The target is an HTH hxlR-type domain-containing protein: MPDHTVDSCAPHADRVEESHAEIRAAFGAFAGKWKLEILWLLSQRMHRFNELKRAIPGVTQHMLTQQLRELESDGMVRRTVYPEIPPRVEYEITDDTLRLRPVFEAIFVWSRQRQAARVGNDADDAAA

The starting antibody Fv, numbered sequentially along each chain: VH: QITLKESGPTLVKPTQTLTLTCTVSGFSLTDYFIHWIRQPPGKALEWLGVIYSNGYKYYNAAFMSRLTITKDNSKNQVVLTMNNMDPVDTATYYCARNDIRRNILDYWGQGTLVTVSS VL: DIQMTQSPSSLSASVGDRVTITCKASQDIFYFLAWYQQKPGKAPKLLIYDASSRATGVPDRFSGSGYGTDFTFTISSLQPEDIATYFCQQTFFSVWTFGQGTKLEIK

Structure prediction before any mutation:
Amino acid sequence: MPDHTVDSCAPHADRVEESHAEIRAAFGAFAGKWKLEILWLLSQRMHRFNELKRAIPGVTQHMLTQQLRELESDGMVRRTVYPEIPPRVEYEITDDTLRLRPVFEAIFVWSRQRQAARVGNDADDAAA
Amino acid sequence: QITLKESGPTLVKPTQTLTLTCTVSGFSLTDYFIHWIRQPPGKALEWLGVIYSNGYKYYNAAFMSRLTITKDNSKNQVVLTMNNMDPVDTATYYCARNDIRRNILDYWGQGTLVTVSS
Amino acid sequence: DIQMTQSPSSLSASVGDRVTITCKASQDIFYFLAWYQQKPGKAPKLLIYDASSRATGVPDRFSGSGYGTDFTFTISSLQPEDIATYFCQQTFFSVWTFGQGTKLEIK
Repeated sequence: MPDHTVDSCAPHADRVEESHAEIRAAFGAFAGKWKLEILWLLSQRMHRFNELKRAIPGVTQHMLTQQLRELESDGMVRRTVYPEIPPRVEYEITDDTLRLRPVFEAIFVWSRQRQAARVGNDADDAAA
Repeated sequence: QITLKESGPTLVKPTQTLTLTCTVSGFSLTDYFIHWIRQPPGKALEWLGVIYSNGYKYYNAAFMSRLTITKDNSKNQVVLTMNNMDPVDTATYYCARNDIRRNILDYWGQGTLVTVSS
Repeated sequence: DIQMTQSPSSLSASVGDRVTITCKASQDIFYFLAWYQQKPGKAPKLLIYDASSRATGVPDRFSGSGYGTDFTFTISSLQPEDIATYFCQQTFFSVWTFGQGTKLEIK
């Protein structure tokens, strides 16, 4: 049974502080430079390091390494090393984190709607 | 060796509830996602929903009010339940396995035709 | 929902011909597009994923290309066993959607 807790959101001080901590923890899951881009790409499929680097314009190797390590430590990304010659390293989003895909999609859709409105306004201005 | 097979009734009356079972072999439901897709005769495939390896579910909003997907990992079974069937729901219903590493449906069941009529 | 539009809806070609089918997405889906082959009475079989990658065991006469909204599927030299309906599919947006299909016949 999905836990649709029918909690009363009565605003007691303790429950407000708990809600703020929960919100901070949720945002912390993908706070950090490039983390949303990495998680978005991995929500689509497994990637190797160089595939991620090529898919994220402007990311340096050092920064990508650091962000992947943090995501792995937070349980959001799984890194697998296959003992081939040379070794093959693969990155995957964890199943639990894949639940965030609707959030990633909502941000993407919202951003695209904003860009479409700006382009339309620019085109109307140019035509005037 | 990897197989998926849909089973259940082939004829359903309007307003009745459809229950289909996808029985899998050659892999564990704790490692793979199972999708349900249907194909009305002569029309495009329609994605219905997915159940993740960890049990999380996601449904096509067009069907969400009457669709439920559940599973039993130990029985290797994934169950589709669709309420309030209508003749437009006549279709071949497929279950398929998601290889999350490539985000593809690499193995499909043979499909089962479900006809909804009086 | 994102709409996937295929062209043509049907076509006839001779063995050895080059066959091209196109698929247009209503929104940018980057490279997250797959192509399937479906023979009568059978489940779809994956041929191409990520717009251009062939699935395991798929002959190299099948290829795909495209990025963004416009995608192309090609059979370089049509074989008799390629009689089927071909579908594109996007996997970028949550509700996966399929093209309406292209029925390919050998004349």

Every structure and effect described here comes from a computed model of the interface, not from measurement.

## Design 1: heavy-chain Y52R

Heavy-chain Y52R, in CDR-H2, is predicted to be strongly affinity-reducing. The parent's tyrosine rests against target L98, while the variant cannot be placed reliably. A charged side chain is probably a poor partner for that leucine.

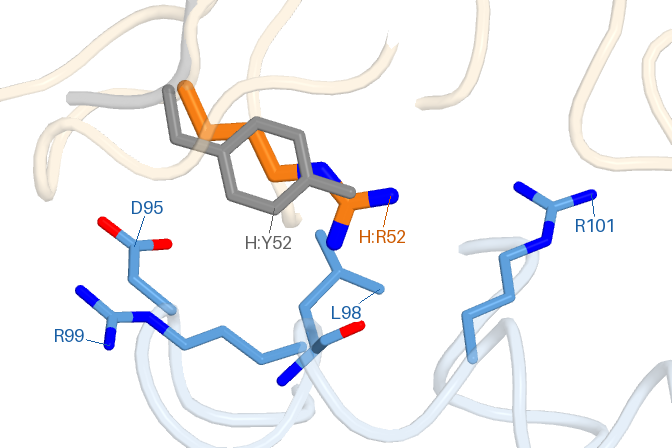
Heavy-chain Y52R overlaid on the parent's pose near target L98 and R99, with the old side chain gray, the new one orange and target residues blue. Here and below, any dashes link polar atoms that lie close in one sampled model; the text follows the consensus of the predictions, so the two can differ.

## Design 2: heavy-chain F33M, light-chain Q27L

Heavy-chain F33M with light-chain Q27L is flagged for a predicted affinity loss. In the parent, F33 (CDR-H1) lies against target D95 and L98, and Q27 (CDR-L1) hydrogen-bonds to target R112. Methionine lacks the ring and leucine cannot make that bond, so either could be responsible. The variant's binding mode is uncertain.

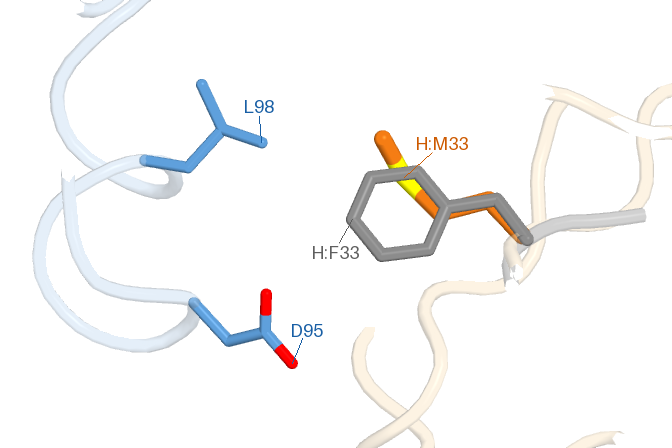
Heavy-chain F33M beside target D95 and L98.

## Design 3: heavy-chain F33R and Y56E

For heavy-chain F33R plus Y56E, predicted binding is lower. The parent's Y56 (CDR-H2) leans on target R99, so on paper both new charges look complementary: arginine near target D95, glutamate near R99. No dependable pose emerges, however, and losing two rings may cost more than charge pairing returns.

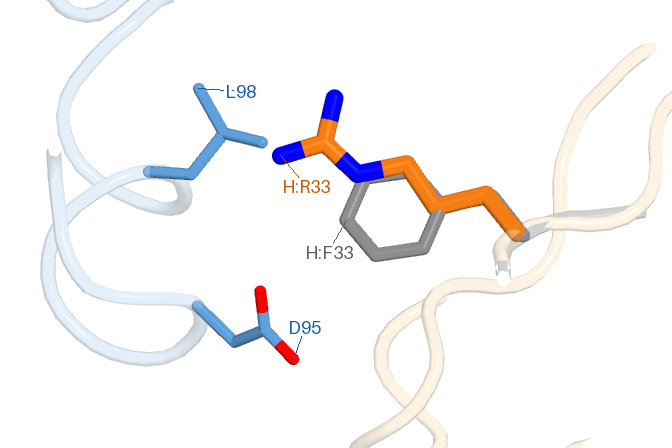
Heavy-chain F33R overlaid on the parent's pose, with target D95 and L98.

## Design 4: heavy-chain F33N

The sequence containing heavy-chain F33N is expected to bind much more loosely. It has no well-defined pose, but as a single mutation it shows that position 33 matters. Small, polar asparagine presumably cannot cover target L98 as phenylalanine does.

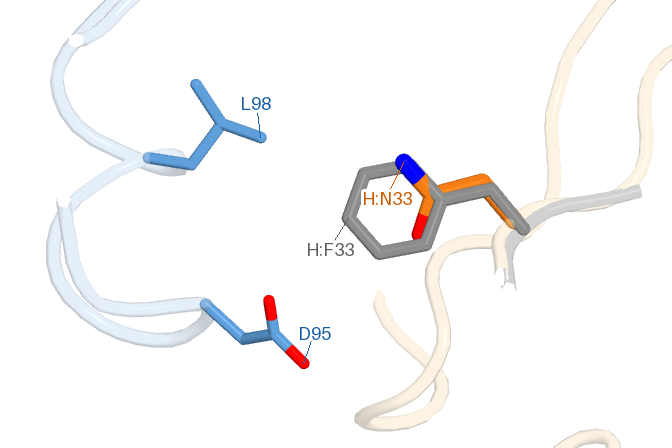
Heavy-chain F33N superimposed on the parent's pose near target D95 and L98.

## Design 5: heavy-chain R101L, light-chain F93L

Between the parent and the variant with heavy-chain R101L and light-chain F93L, the better predicted binder is the parent, by far. Its heavy-chain R101 (CDR-H3) forms salt bridges with target E90 and E92 and hydrogen-bonds to target Y82. Light-chain F93 (CDR-L3) covers E105, F108 and V109 on a target helix. The variant has no trustworthy pose, but leucine offers neither the charge nor the broad ring.

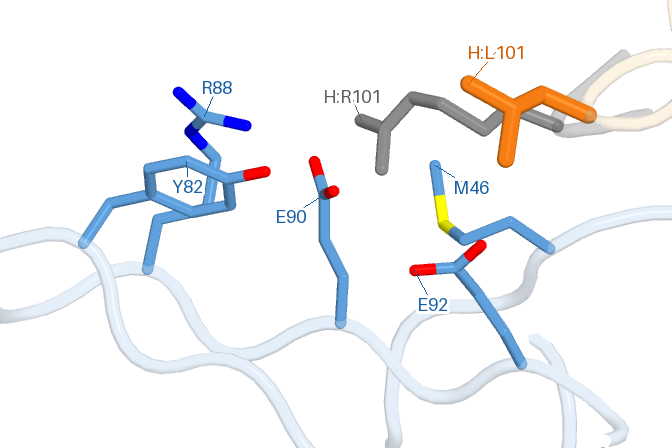
Heavy-chain R101L among target M46, Y82, R88, E90 and E92.

## Design 6: heavy-chain I100R, light-chain S94T

The computed verdict on heavy-chain I100R with light-chain S94T is beneficial, and this becomes the parent. In CDR-H3, I100 only grazes the target, whereas R100 forms a salt bridge with target D95, despite the like charge of target R78 nearby. In CDR-L3, T94 keeps serine's hydrogen bonds to target E105. The salt bridge is a plausible explanation, though neither mutation is tested alone.

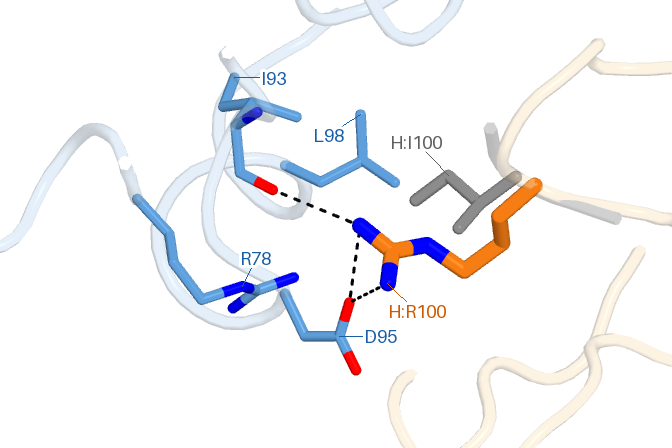
Heavy-chain I100R with target R78, I93, D95 and L98.

## Design 7: light-chain F32N and F93M

Light-chain F32N plus F93M is classed as roughly affinity-neutral in the prediction, so the parent stays. In CDR-L1, N32 gives up most of phenylalanine's contact with target Q44. M93 reaches target E105 and F108, where this parent's F93 engages only E105. Light-chain Q27 and D28 gain hydrogen bonds to target R112 while other contacts drop away, so gains and losses may cancel.

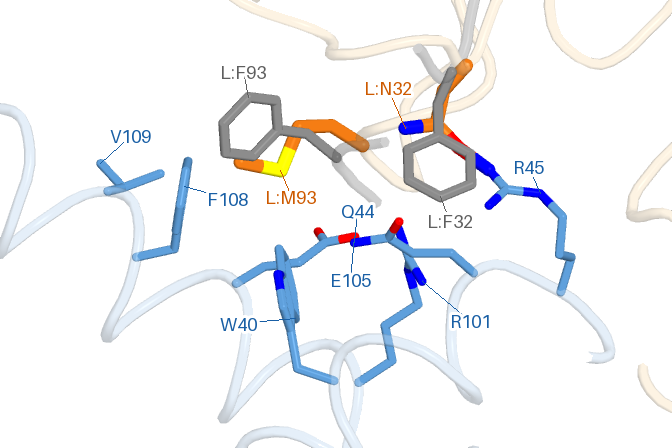
Light-chain F93M and F32N, with target residues including Q44, E105 and F108.

## Design 8: heavy-chain Y56Q

Heavy-chain Y56Q is flagged for a predicted affinity gain and is carried forward. Glutamine sits against target R99 just as tyrosine does, so the local contact does not explain the result. Farther off, light-chain D28, F32 and T94 gain contacts with target R112, H47 and R101, respectively, while some hydrogen bonds disappear, including that from heavy-chain S53 to target D95.

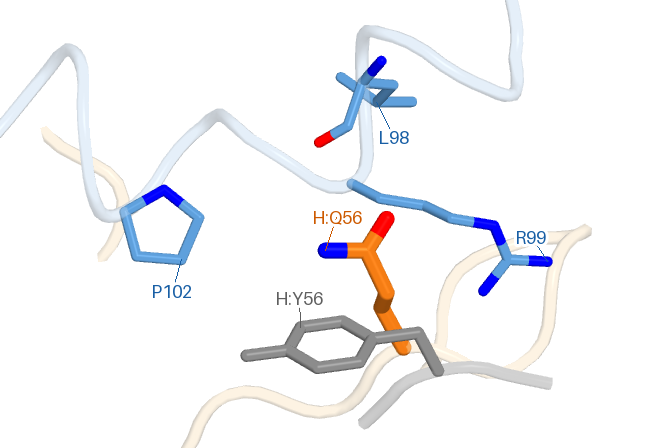
Heavy-chain Y56Q near target L98, R99 and P102, with the old binder overlaid on the new pose.

## Design 9: light-chain T94S and W96R

For light-chain T94S with W96R, modelled binding is higher, making this the new parent. The restored serine keeps threonine's hydrogen bonds to target R101 and E105. Position 96, also in CDR-L3, makes no consistent target contact with either side chain. The effect may be indirect: heavy-chain N54 now engages target D95 and light-chain F92 reaches target R112, although heavy-chain R101 loses its salt bridge to target E92.

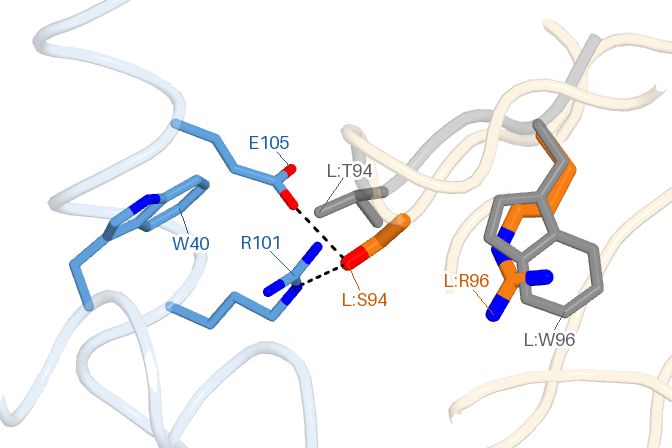
Light-chain T94S and W96R with target W40, R101 and E105.

## Design 10: heavy-chain Q56Y, light-chain F32Q

The sequence containing heavy-chain Q56Y and light-chain F32Q is predicted to bind more loosely. Y56 still contacts target R99, and Q32 trades ring packing on target Q44 for a hydrogen bond. Meanwhile, heavy-chain N103 and light-chain F92 lose their own hydrogen bonds to Q44. Both that disturbance and the reversal of design 8 may contribute.

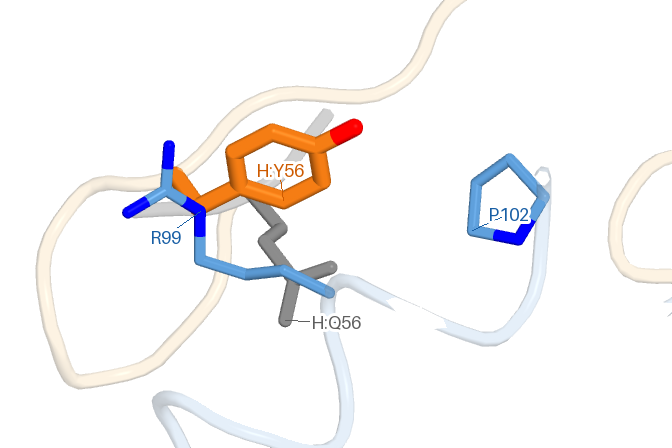
Heavy-chain Q56Y near target R99 and P102, with the parent overlaid on the new pose.

## Design 11: heavy-chain Y58F, light-chain Y31A

Between the parent and the variant with heavy-chain Y58F and light-chain Y31A, neither is clearly the better predicted binder, and the parent is kept. F58 (CDR-H2) preserves the contact with target P102, suggesting that the hydroxyl is dispensable. Y31 (CDR-L1) only brushes target L41 and H47, so little seems lost when alanine falls out of contact.

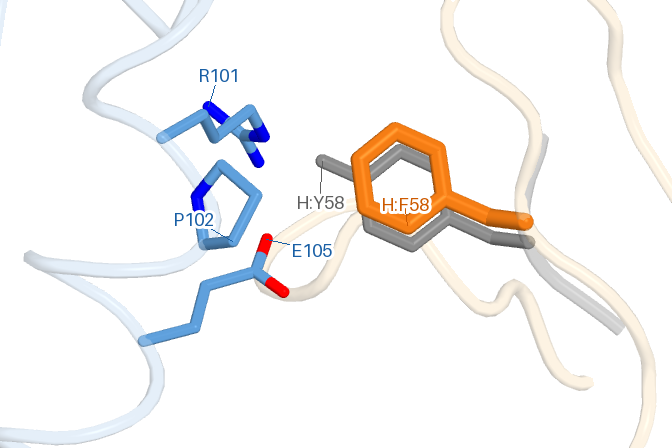
Heavy-chain Y58F beside target R101, P102 and E105.

## Design 12: heavy-chain Q56Y and R101Y

The computed verdict on heavy-chain Q56Y with R101Y is strongly detrimental. The model cannot settle on a pose. Tyrosine at heavy-chain 101 cannot reproduce the parent's salt bridge to target E90, which probably adds to the cost of giving up Q56.

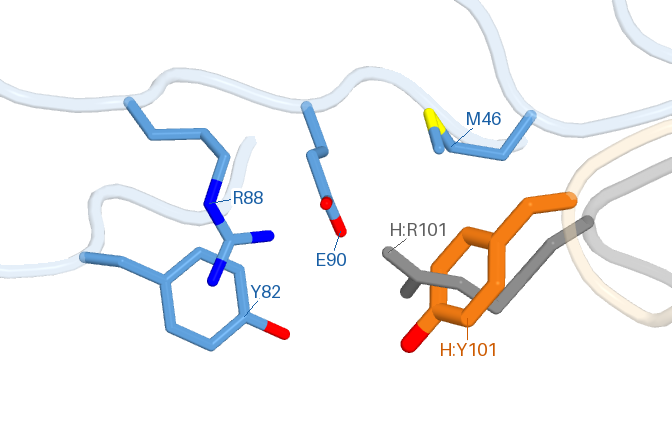
Heavy-chain R101Y with target M46, Y82, R88 and E90.

## Design 13: heavy-chain T30H and R101F

Heavy-chain T30H plus R101F is predicted to be strongly affinity-reducing. Position 30 (CDR-H1) loses only a glancing contact with target D95. F101 still lies against target M46, but the salt bridge to target E90 is gone, as is the contact between light-chain F92 and target R112. The missing charge is the likeliest cause, consistent with designs 5 and 12, though each includes a second mutation.

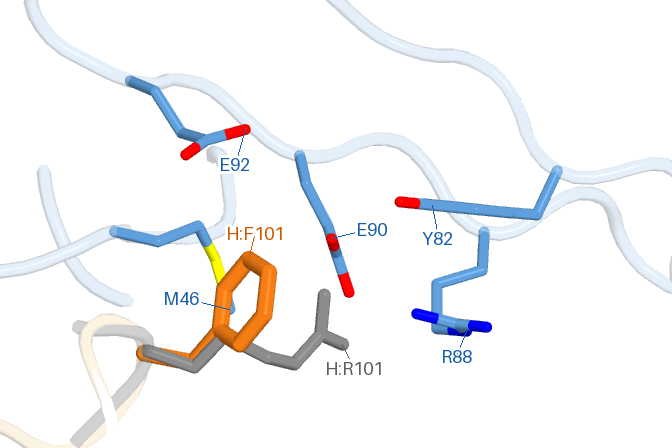
Heavy-chain R101F among target M46, Y82, R88, E90 and E92.

## Design 14: light-chain F32N and S94T

Light-chain F32N with S94T is flagged for a predicted affinity loss. T94 retains the hydrogen bonds to target R101 and E105, while N32 leaves target Q44 to hydrogen-bond with target R45. As in design 10, heavy-chain N103 and light-chain F92 lose their bonds to Q44. The ring may help organize this patch, but S94T also undoes part of design 9, and F32N is tolerated in design 7.

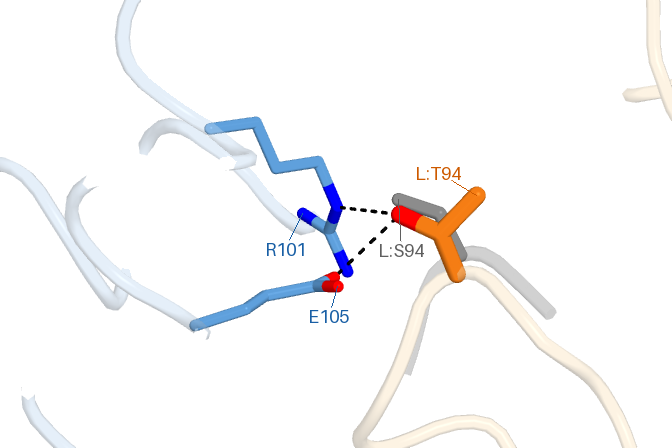
Light-chain S94T beside target R101 and E105.

## Design 15: light-chain F93M

For light-chain F93M alone, predicted binding is lower. This parent's phenylalanine spans target E105, F108 and V109, whereas methionine keeps only E105. Lost hydrophobic coverage is a reasonable explanation. It also fits design 7, where the parent's F93 has less contact to lose and methionine reaches F108.

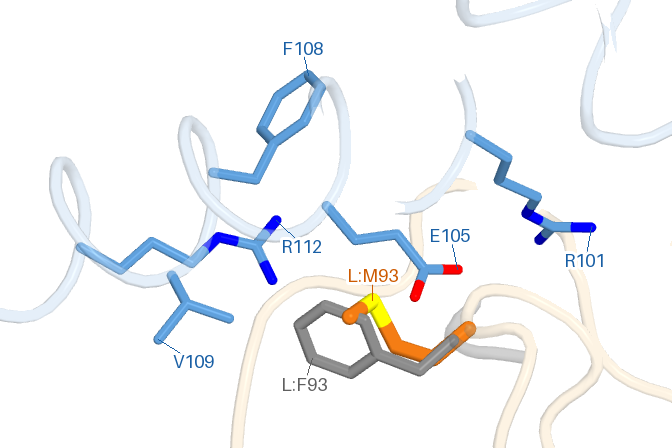
Light-chain F93M with target residues including E105, F108 and V109.

## The resulting design

The best overall is design 9, carrying heavy-chain Y56Q and I100R and light-chain W96R. It is predicted to bind far better than the starting Fv, with moderate confidence in the modelled interface.

Its sequence: VH: QITLKESGPTLVKPTQTLTLTCTVSGFSLTDYFIHWIRQPPGKALEWLGVIYSNGQKYYNAAFMSRLTITKDNSKNQVVLTMNNMDPVDTATYYCARNDRRRNILDYWGQGTLVTVSS VL: DIQMTQSPSSLSASVGDRVTITCKASQDIFYFLAWYQQKPGKAPKLLIYDASSRATGVPDRFSGSGYGTDFTFTISSLQPEDIATYFCQQTFFSVRTFGQGTKLEIK

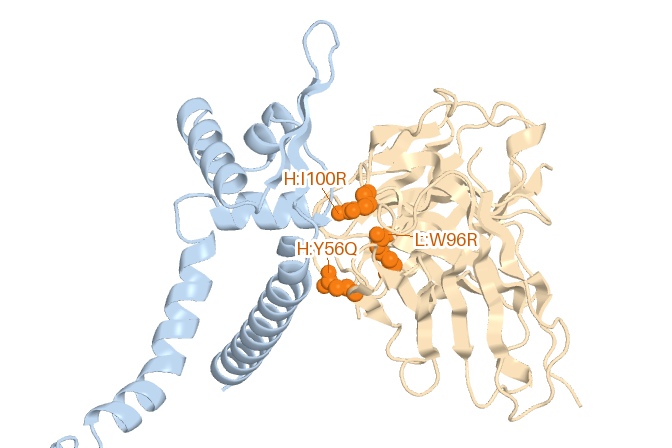
The whole final complex, with the target pale blue, the binder pale orange and side chains that differ from the start as orange spheres.

## What this target wants

The predictions favor aromatic side chains along the target's helices: heavy-chain F33 and Y52 on L98, tyrosine or phenylalanine at heavy-chain 58 on P102, and light-chain F93 on F108 and V109. Light-chain F32 on target Q44 is a more tentative preference. Light-chain F92 on target W40 and the salt bridge from light-chain D50 to target R45 also appear in the final interface, but neither is tested by mutation.

In CDR-H3, the models favor arginines at heavy-chain 100 and 101, facing target D95 and E90. They also prefer glutamine to tyrosine at heavy-chain 56. Light-chain 94 bonds to target E105 as either serine or threonine, and the best design pairs serine with light-chain R96, whose role the contacts leave unexplained.

The changes to avoid, by these predictions, are polar or charged replacements for the rings on target L98, uncharged residues at heavy-chain 101, and aliphatic substitutes for light-chain F93.